# Redesigning a minibinder for the glycine cleavage system H protein

The target is the lipoyl-binding domain of the glycine cleavage system H protein from Bacteroides thetaiotaomicron.

Target sequence: IAYVGITDYAQEQLGDIVFVDIPTVGETLEAGETFGTIEVVKTISDLFLPLAGEILEQNEALEENPELVNKDPYGEGWLIKMK

Starting binder sequence: GRIIFHYKDPEGKDMIIIFDGEDTIVEFKANKKNEYEITYEKKDDKYIAKLEIKDENGDEKEIIKESDDEDIEFIIQ

In silico complex, binder last:
Amino acid sequence: IAYVGITDYAQEQLGDIVFVDIPTVGETLEAGETFGTIEVVKTISDLFLPLAGEILEQNEALEENPELVNKDPYGEGWLIKMK
Amino acid sequence: GRIIFHYKDPEGKDMIIIFDGEDTIVEFKANKKNEYEITYEKKDDKYIAKLEIKDENGDEKEIIKESDDEDIEFIIQ
């Protein structure tokens, strides 16, 4: 089980997160494939899968509270759970 | 225990991956050029993690961390 997210430095560089889109939940992807996107006020950034595996869950709290990625990137602000 | 791994994605974005479990062996590519292997084990009330990095030329290096804490963190540029 692995959790994938962005670092505190990355969230600071990106700015306020307004939307996280993980259309790949339930899919099995290879390392380096995009698994979703993060939208900030200025732009959209791609999310790349670090290892091959199945996307088990997205963090549903980000639907209502995308700012958790900024406020608690190593805790409640995780993006996906995979295996 | 947790292995906390900071890496850069193909666009240079600073990412984090957290592996949760004991006796974990994980192979992955955090970018197009390097392969990573992480092993994690408990010996005699100590926690030992090894990060093995293999570059595109086949050159390998390893980083070994030992801690009394079950959480071990690696930072890759």

All structures and outcomes here are computed predictions, and none has been tested in an experiment.

## The binder's first loop and flanking strands

How does a mutant with Lys13Ser and Ile18Trp compare with the starting binder, our first baseline? It is predicted to underperform. Lys13, in the loop, hydrogen-bonds to the target's Ser45 and Asp46 backbone, while Ile18, in the second strand, pairs its backbone with the target's Tyr3. The mutant cannot be placed reliably on the target. Serine may offer too little side chain, or tryptophan too much, but the two effects cannot be separated.

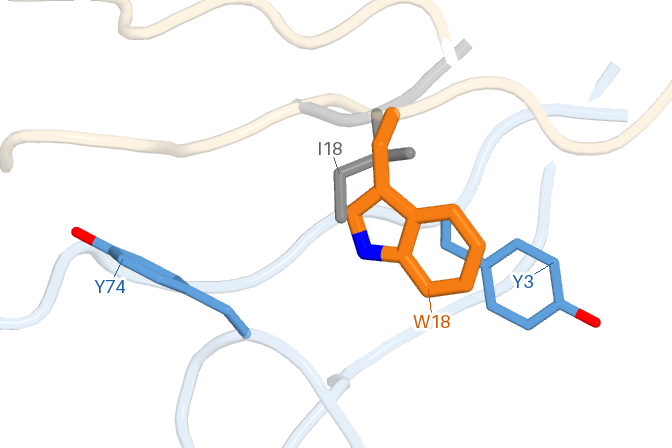
Ile18Trp near target Tyr3 and Tyr74, with the old side chain gray, the new one orange and target residues blue. Here and below, any dashes link polar atoms that lie close in one sampled model; the text counts only contacts that most of the models share.

What, is the predicted effect of Tyr7Phe with Asp9Val on binding? Negative, and strongly so. In the baseline, first-strand Tyr7 rests on the target's Pro50 and loop residue Asp9 on its Phe48. Both substitutions remove polar groups, but the mutant's position is too uncertain to show why it suffers.

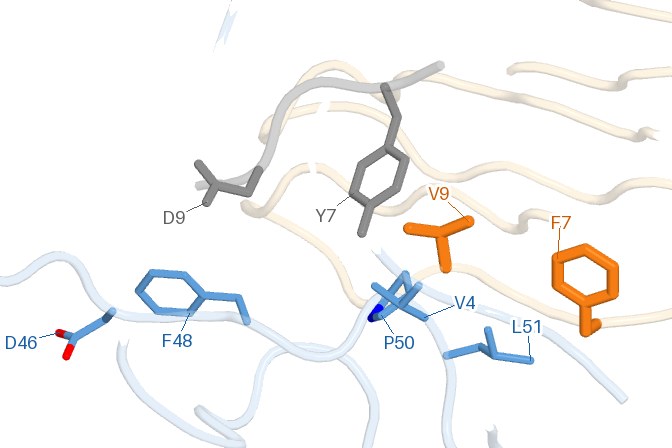
Tyr7Phe and Asp9Val laid onto the earlier design's pose, near target Phe48, Pro50 and Leu51.

Does the mutant with Lys13Leu and Ile16Phe show enhanced predicted affinity? Yes, and it becomes the baseline. Leu13 trades lysine's hydrogen bonds for packing against the target's Ile6, Ala10 and Leu14, a nonpolar patch that should suit leucine. In the second strand, Phe16 keeps isoleucine's backbone bond to target Gly5 and its packing on Gly5, Ile6, Thr7 and Tyr74, and also reaches Val4, Pro73 and Trp78.

Binder Met15 gains contacts with target Gly5, Phe35 and Pro50. Meanwhile, binder Asp9 and Pro10 leave the target's Phe48, and binder Glu11 no longer sits near the like-charged target Asp46. This mutant alone cannot tell us which substitution matters.

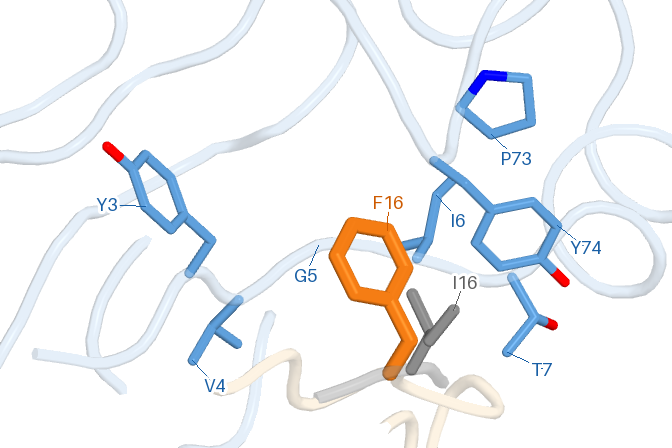
Ile16Phe among target Val4, Gly5, Ile6, Thr7, Pro73 and Tyr74.

Would Glu11Lys tend to improve or spoil binding? It is predicted to do neither, so the baseline stands. Either residue at this loop position only grazes the target's Phe48. With the approach to target Asp46 already gone, reversing the charge probably has little repulsion to relieve.

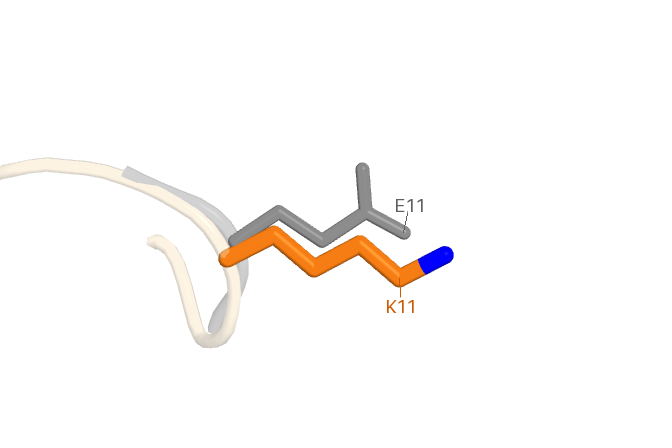
Glu11Lys, with no target residue close enough to be drawn.

## The pairing strand and its neighbors

How does Phe16His with Lys29Glu measure up to the baseline? It probably matches it in the model, and is not kept. His16 retains the backbone bond to target Gly5 and packs on just Gly5 and Tyr74, but its polar ring hydrogen-bonds to the target backbone around Gly5, Ile6 and Pro73. These bonds may offset the lost packing. Third-strand position 29 bonds to target Ala52 through its backbone, which lysine and glutamate do equally.

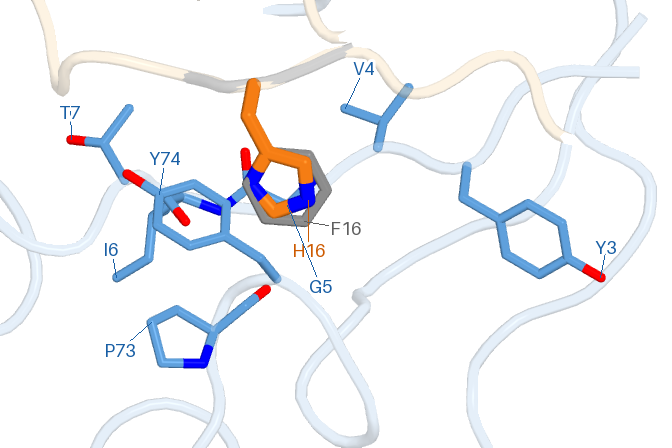
Phe16His beside target Gly5, Ile6, Pro73 and Tyr74.

What is the predicted effect of Phe16Ile alone? Neutral, and Phe16 stays. Isoleucine keeps the backbone bond to target Gly5, though its packing shrinks to Gly5 and Tyr74. The ring's wider reach thus seems dispensable. Since this mutant is simply the starting binder with Leu13, the earlier gain probably comes mainly from Lys13Leu.

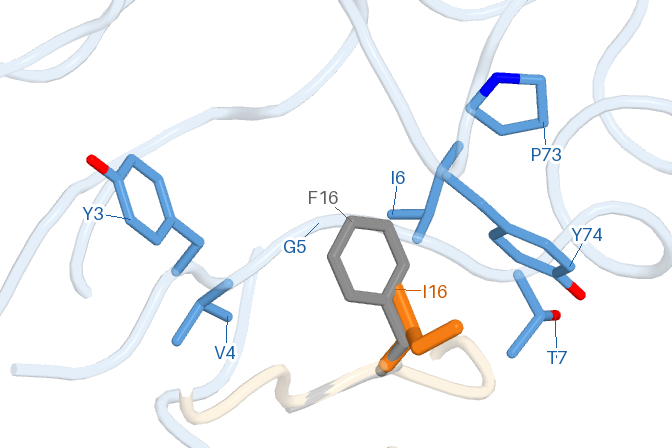
Phe16Ile beside target Gly5 and Tyr74.

Does Asp14Gly enhance predicted affinity over the baseline? No, it diminishes it. Asp14, at the end of the loop, packs on the target's Thr7 and hydrogen-bonds to both its backbone and its side chain. Glycine keeps only the bond between backbones. Binder Leu13 also loses target Ala10, and new contacts elsewhere, such as binder Ile17 on target Val4, do not compensate. Glycine's flexibility and missing side chain may loosen the loop.

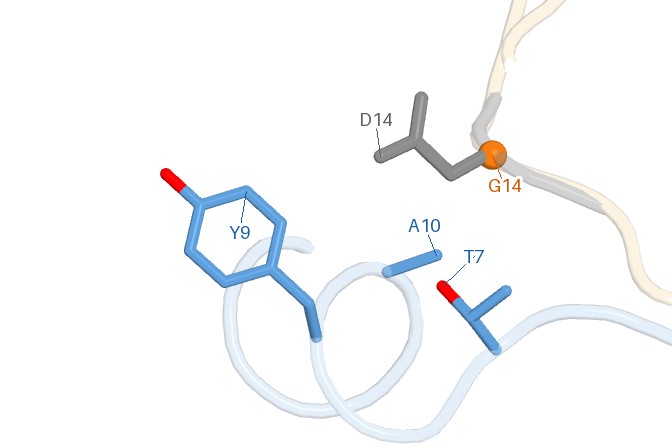
Asp14Gly near target Thr7, Tyr9 and Ala10.

Do Phe19Val and Phe28Glu together tend to improve or spoil binding? They are predicted to improve it, and both enter the baseline. Second-strand Phe19 packs on the target's Ala2 and Leu51, whereas valine just brushes Ile1 and Ala2. Third-strand Phe28 also packs on target Leu51, whereas glutamate makes no lasting contact.

The gains lie elsewhere: binder Ile17 meets target Val4, Lys29 packs on target Leu51, and Ala30 forms a backbone bond with target Ala52. Binder Arg2 and Met15 lose target Tyr74 and Pro50, respectively. Removing bulk may let the third strand settle differently, though neither substitution can yet take the credit.

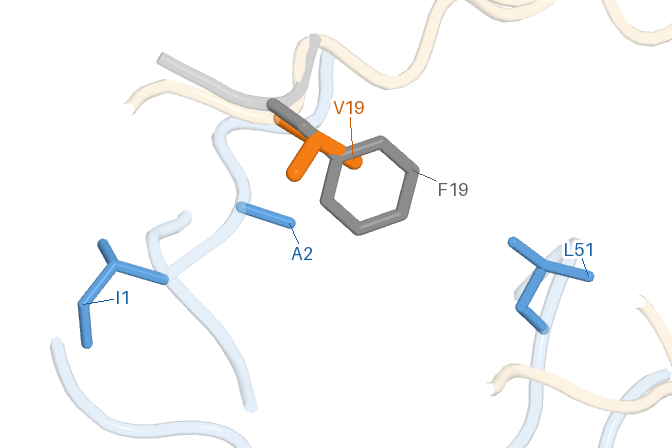
Phe19Val near target Ile1, Ala2 and Leu51.

How does Tyr7Phe with Leu13Phe fare against this baseline? It is predicted to fall short. Phe7 keeps tyrosine's contact with target Pro50 and adds Leu51. Phe13 keeps leucine's contact with target Leu14, but exchanges Ile6 for the polar Ser45. The ring may fit that patch less well than leucine does. However, both mutants lacking Tyr7's hydroxyl do poorly, so either substitution could be responsible.

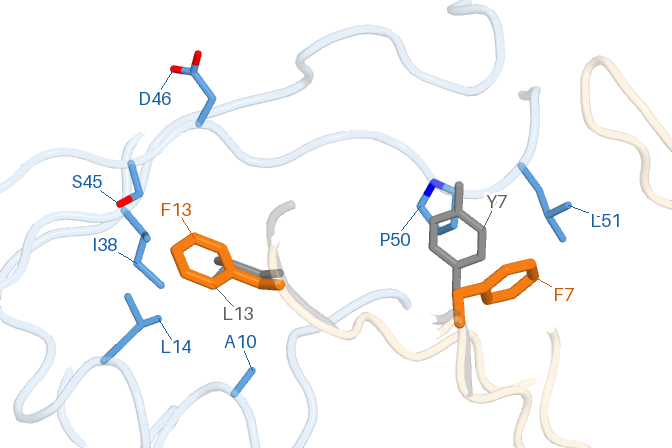
Leu13Phe and Tyr7Phe, with target Leu14, Ser45, Pro50 and Leu51.

What does Phe16Ile do to predicted binding now that Val19 and Glu28 are present? Very little, so the baseline keeps Phe16. Isoleucine holds the backbone bond to target Gly5 and packs on Gly5, Ile6 and Tyr74, giving up Val4, Thr7, Pro73 and Trp78. Once more, a longer list of contacts need not mean a more favorable design.

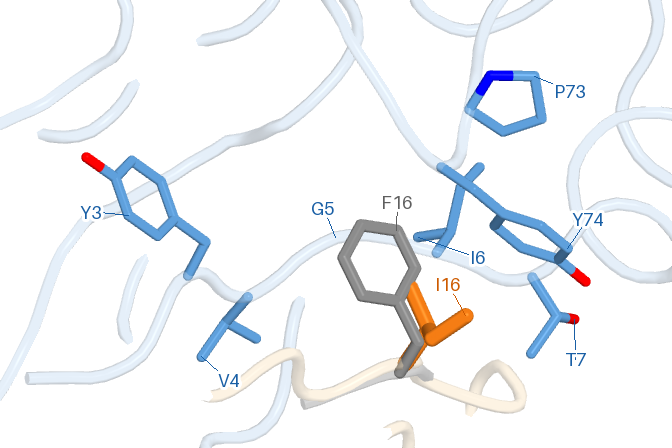
Phe16Ile near target Gly5, Ile6 and Tyr74.

Does Val19Phe show enhanced predicted affinity? Yes, greatly enhanced, and it joins the baseline. Where valine scarcely reaches the target, phenylalanine packs on Ala2. Binder Phe5 also comes onto target Leu51, while binder Ile76 leaves it. The ring may help both by covering the small alanine and by supporting the binder's sheet, although these modest changes do not fully explain so large a gain. With Phe19 restored, the benefit of the earlier pair can be traced to Phe28Glu.

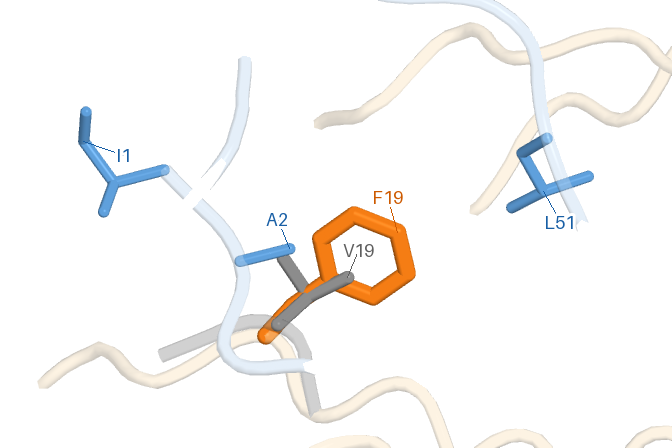
Val19Phe near target Ile1, Ala2 and Leu51.

## Around the target's Leu51 and its Tyr3 to Thr7 stretch

Would Lys29Glu on its own tend to improve or spoil binding? It is predicted to spoil it badly. Lys29 now packs on target Leu51 and hydrogen-bonds to the backbone of target Lys83. Glutamate keeps the packing but loses the bond, as its carboxylate cannot donate to a backbone oxygen. Binder Phe5 also slips off target Leu51. The same substitution seemed harmless alongside Phe16His, perhaps because lysine then contributed only a backbone bond.

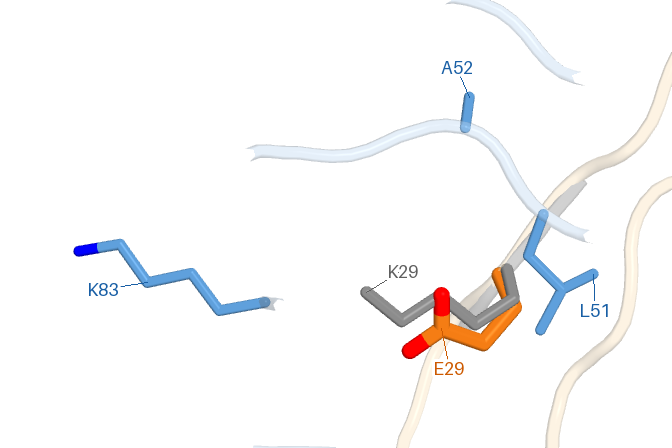
Lys29Glu near target Leu51, Ala52 and Lys83.

How does Asp14Glu with Glu56Lys compare with the baseline? The prediction is about even, and neither is adopted. Glu14 preserves aspartate's backbone bond and packing with target Thr7, and adds a side-chain hydrogen bond to it. Position 56, in a distant loop, has no stable target contact with either charge. Unlike glycine, both acidic residues at position 14 pack on the threonine, which may matter more than an extra bond.

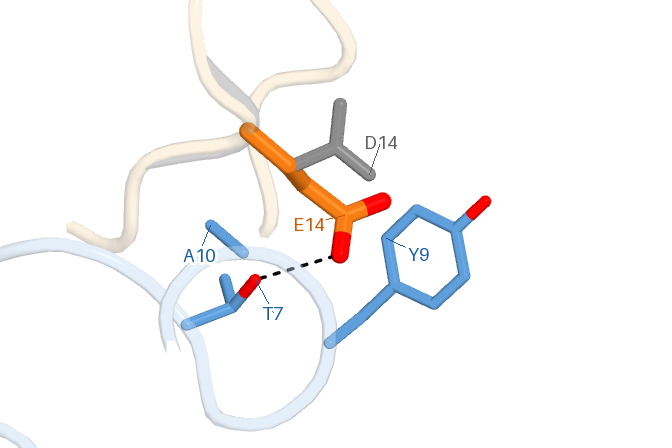
Asp14Glu beside target Thr7, Tyr9 and Ala10.

What, is the predicted effect of Phe5Trp with Lys32Tyr? Negative, by a wide margin, so the baseline holds. First-strand position 5 packs on target Leu51 with either ring, and loop position 32 only skims target Ala31 before and after. The contacts do not explain the drop. Tryptophan might crowd the binder's sheet, but it is not tried alone.

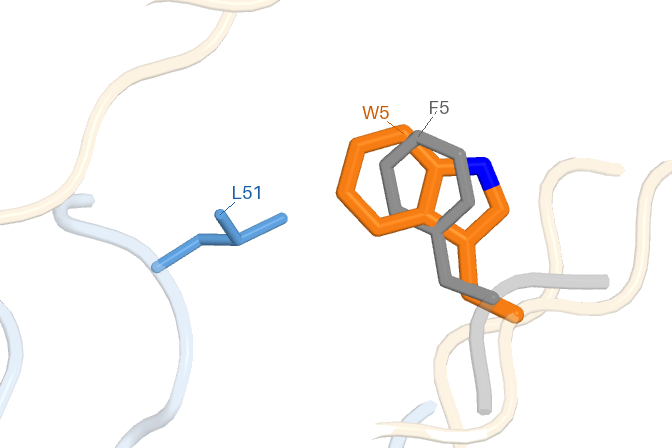
Phe5Trp beside target Leu51.

Does Ile18Asp with Tyr36Glu enhance predicted affinity? No, it diminishes it sharply. Asp18 keeps the backbone bond to target Tyr3, but aspartate generally suits a strand less well than isoleucine. In the fourth strand, Glu36 gives up tyrosine's packing on target Leu51. Binder Phe5 shifts from target Leu51 to Pro50, while binder Tyr7 and Leu13 lose target Pro50 and Ile6, respectively. Either new charge could be unsettling this largely nonpolar interface.

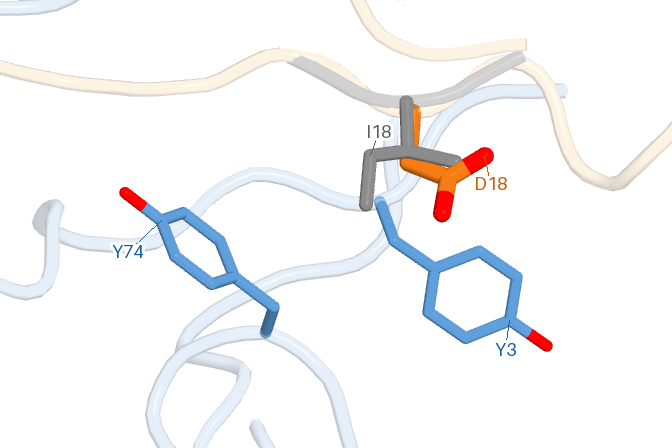
Ile18Asp near target Tyr3 and Tyr74.

Do Met15Gln and Asn34Thr tend to improve or spoil binding? They are predicted to spoil it severely. Second-strand Met15 packs on the target's Gly5, Ile6 and Phe35, and glutamine exchanges all this for a hydrogen bond to the target's Phe48 backbone. Fourth-strand position 34 makes no sustained contact as either residue. Binder Phe5 and Lys29 also lose target Leu51, and binder Leu13 loses target Ala10, suggesting a disturbance across the interface.

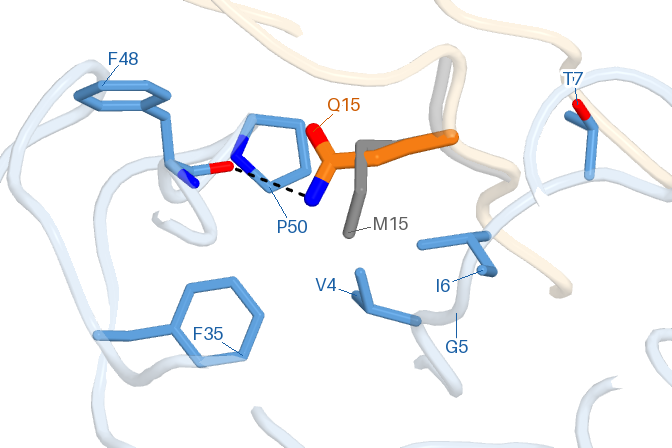
Met15Gln among target Gly5, Ile6, Phe35 and Phe48.

How does Met15Gln alone compare with the baseline? It is predicted to underperform, though less severely than the pair. Glutamine again bonds to the target's Phe48 backbone and here touches Pro50, but methionine's packing is gone, as is binder Leu13's contact with target Ala10. A polar amide seems a poor replacement in this hydrophobic site. The pair's steeper fall suggests that Asn34Thr adds a cost of its own.

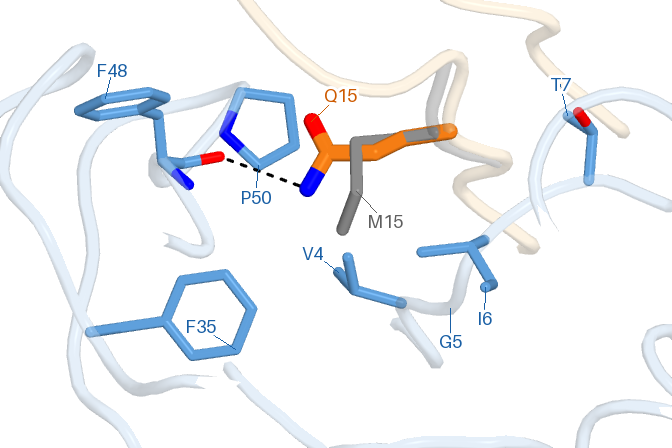
Met15Gln near target Ile6, Phe35, Phe48 and Pro50.

## What the target asks of a binder

The best design is the baseline reached with Val19Phe, which differs from the start by Lys13Leu, Ile16Phe and Phe28Glu. It is predicted to bind far better than the starting binder, with a confidently modelled interface.

Final binder sequence: GRIIFHYKDPEGLDMFIIFDGEDTIVEEKANKKNEYEITYEKKDDKYIAKLEIKDENGDEKEIIKESDDEDIEFIIQ

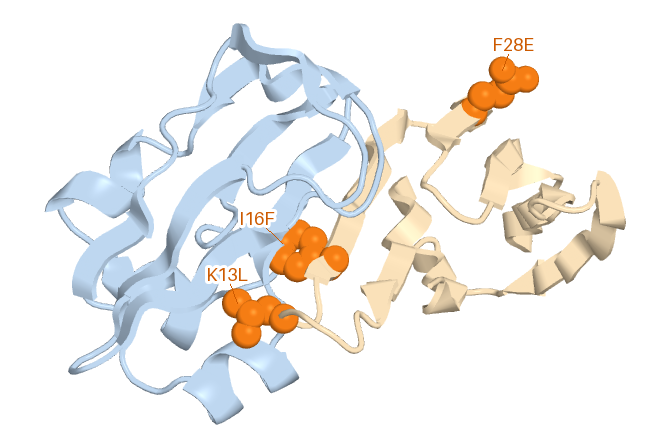
The whole final complex, with the target pale blue, the binder pale orange and side chains that differ from the start as orange spheres.

The predictions favor a binder whose backbone at positions 14, 16 and 18 pairs with the target's Thr7, Gly5 and Tyr3, with hydrophobic side chains around that seam. These are leucine at 13 for target Ile6, Ala10 and Leu14, methionine at 15 for target Gly5, Ile6 and Phe35, and phenylalanine at 19 over target Ala2. Position 14 appears to need a side chain against target Thr7, either aspartate or glutamate. Position 16 is more forgiving, accepting phenylalanine, isoleucine or histidine.

Around the target's Pro50 and Leu51, the favored design keeps binder Phe5, Tyr7, Ile17 and Tyr36. It has glutamate rather than phenylalanine at 28, Lys29 bonded to the target's Lys83 backbone, and Ala30 paired with target Ala52.

In this arrangement, the predictions argue against glycine at 14, glutamine at 15, valine at 19 and glutamate at 29. Larger rings at 5, 13 and 18, acidic residues at 18 and 36, and Tyr7Phe also call for caution, although each fares poorly only as part of a pair.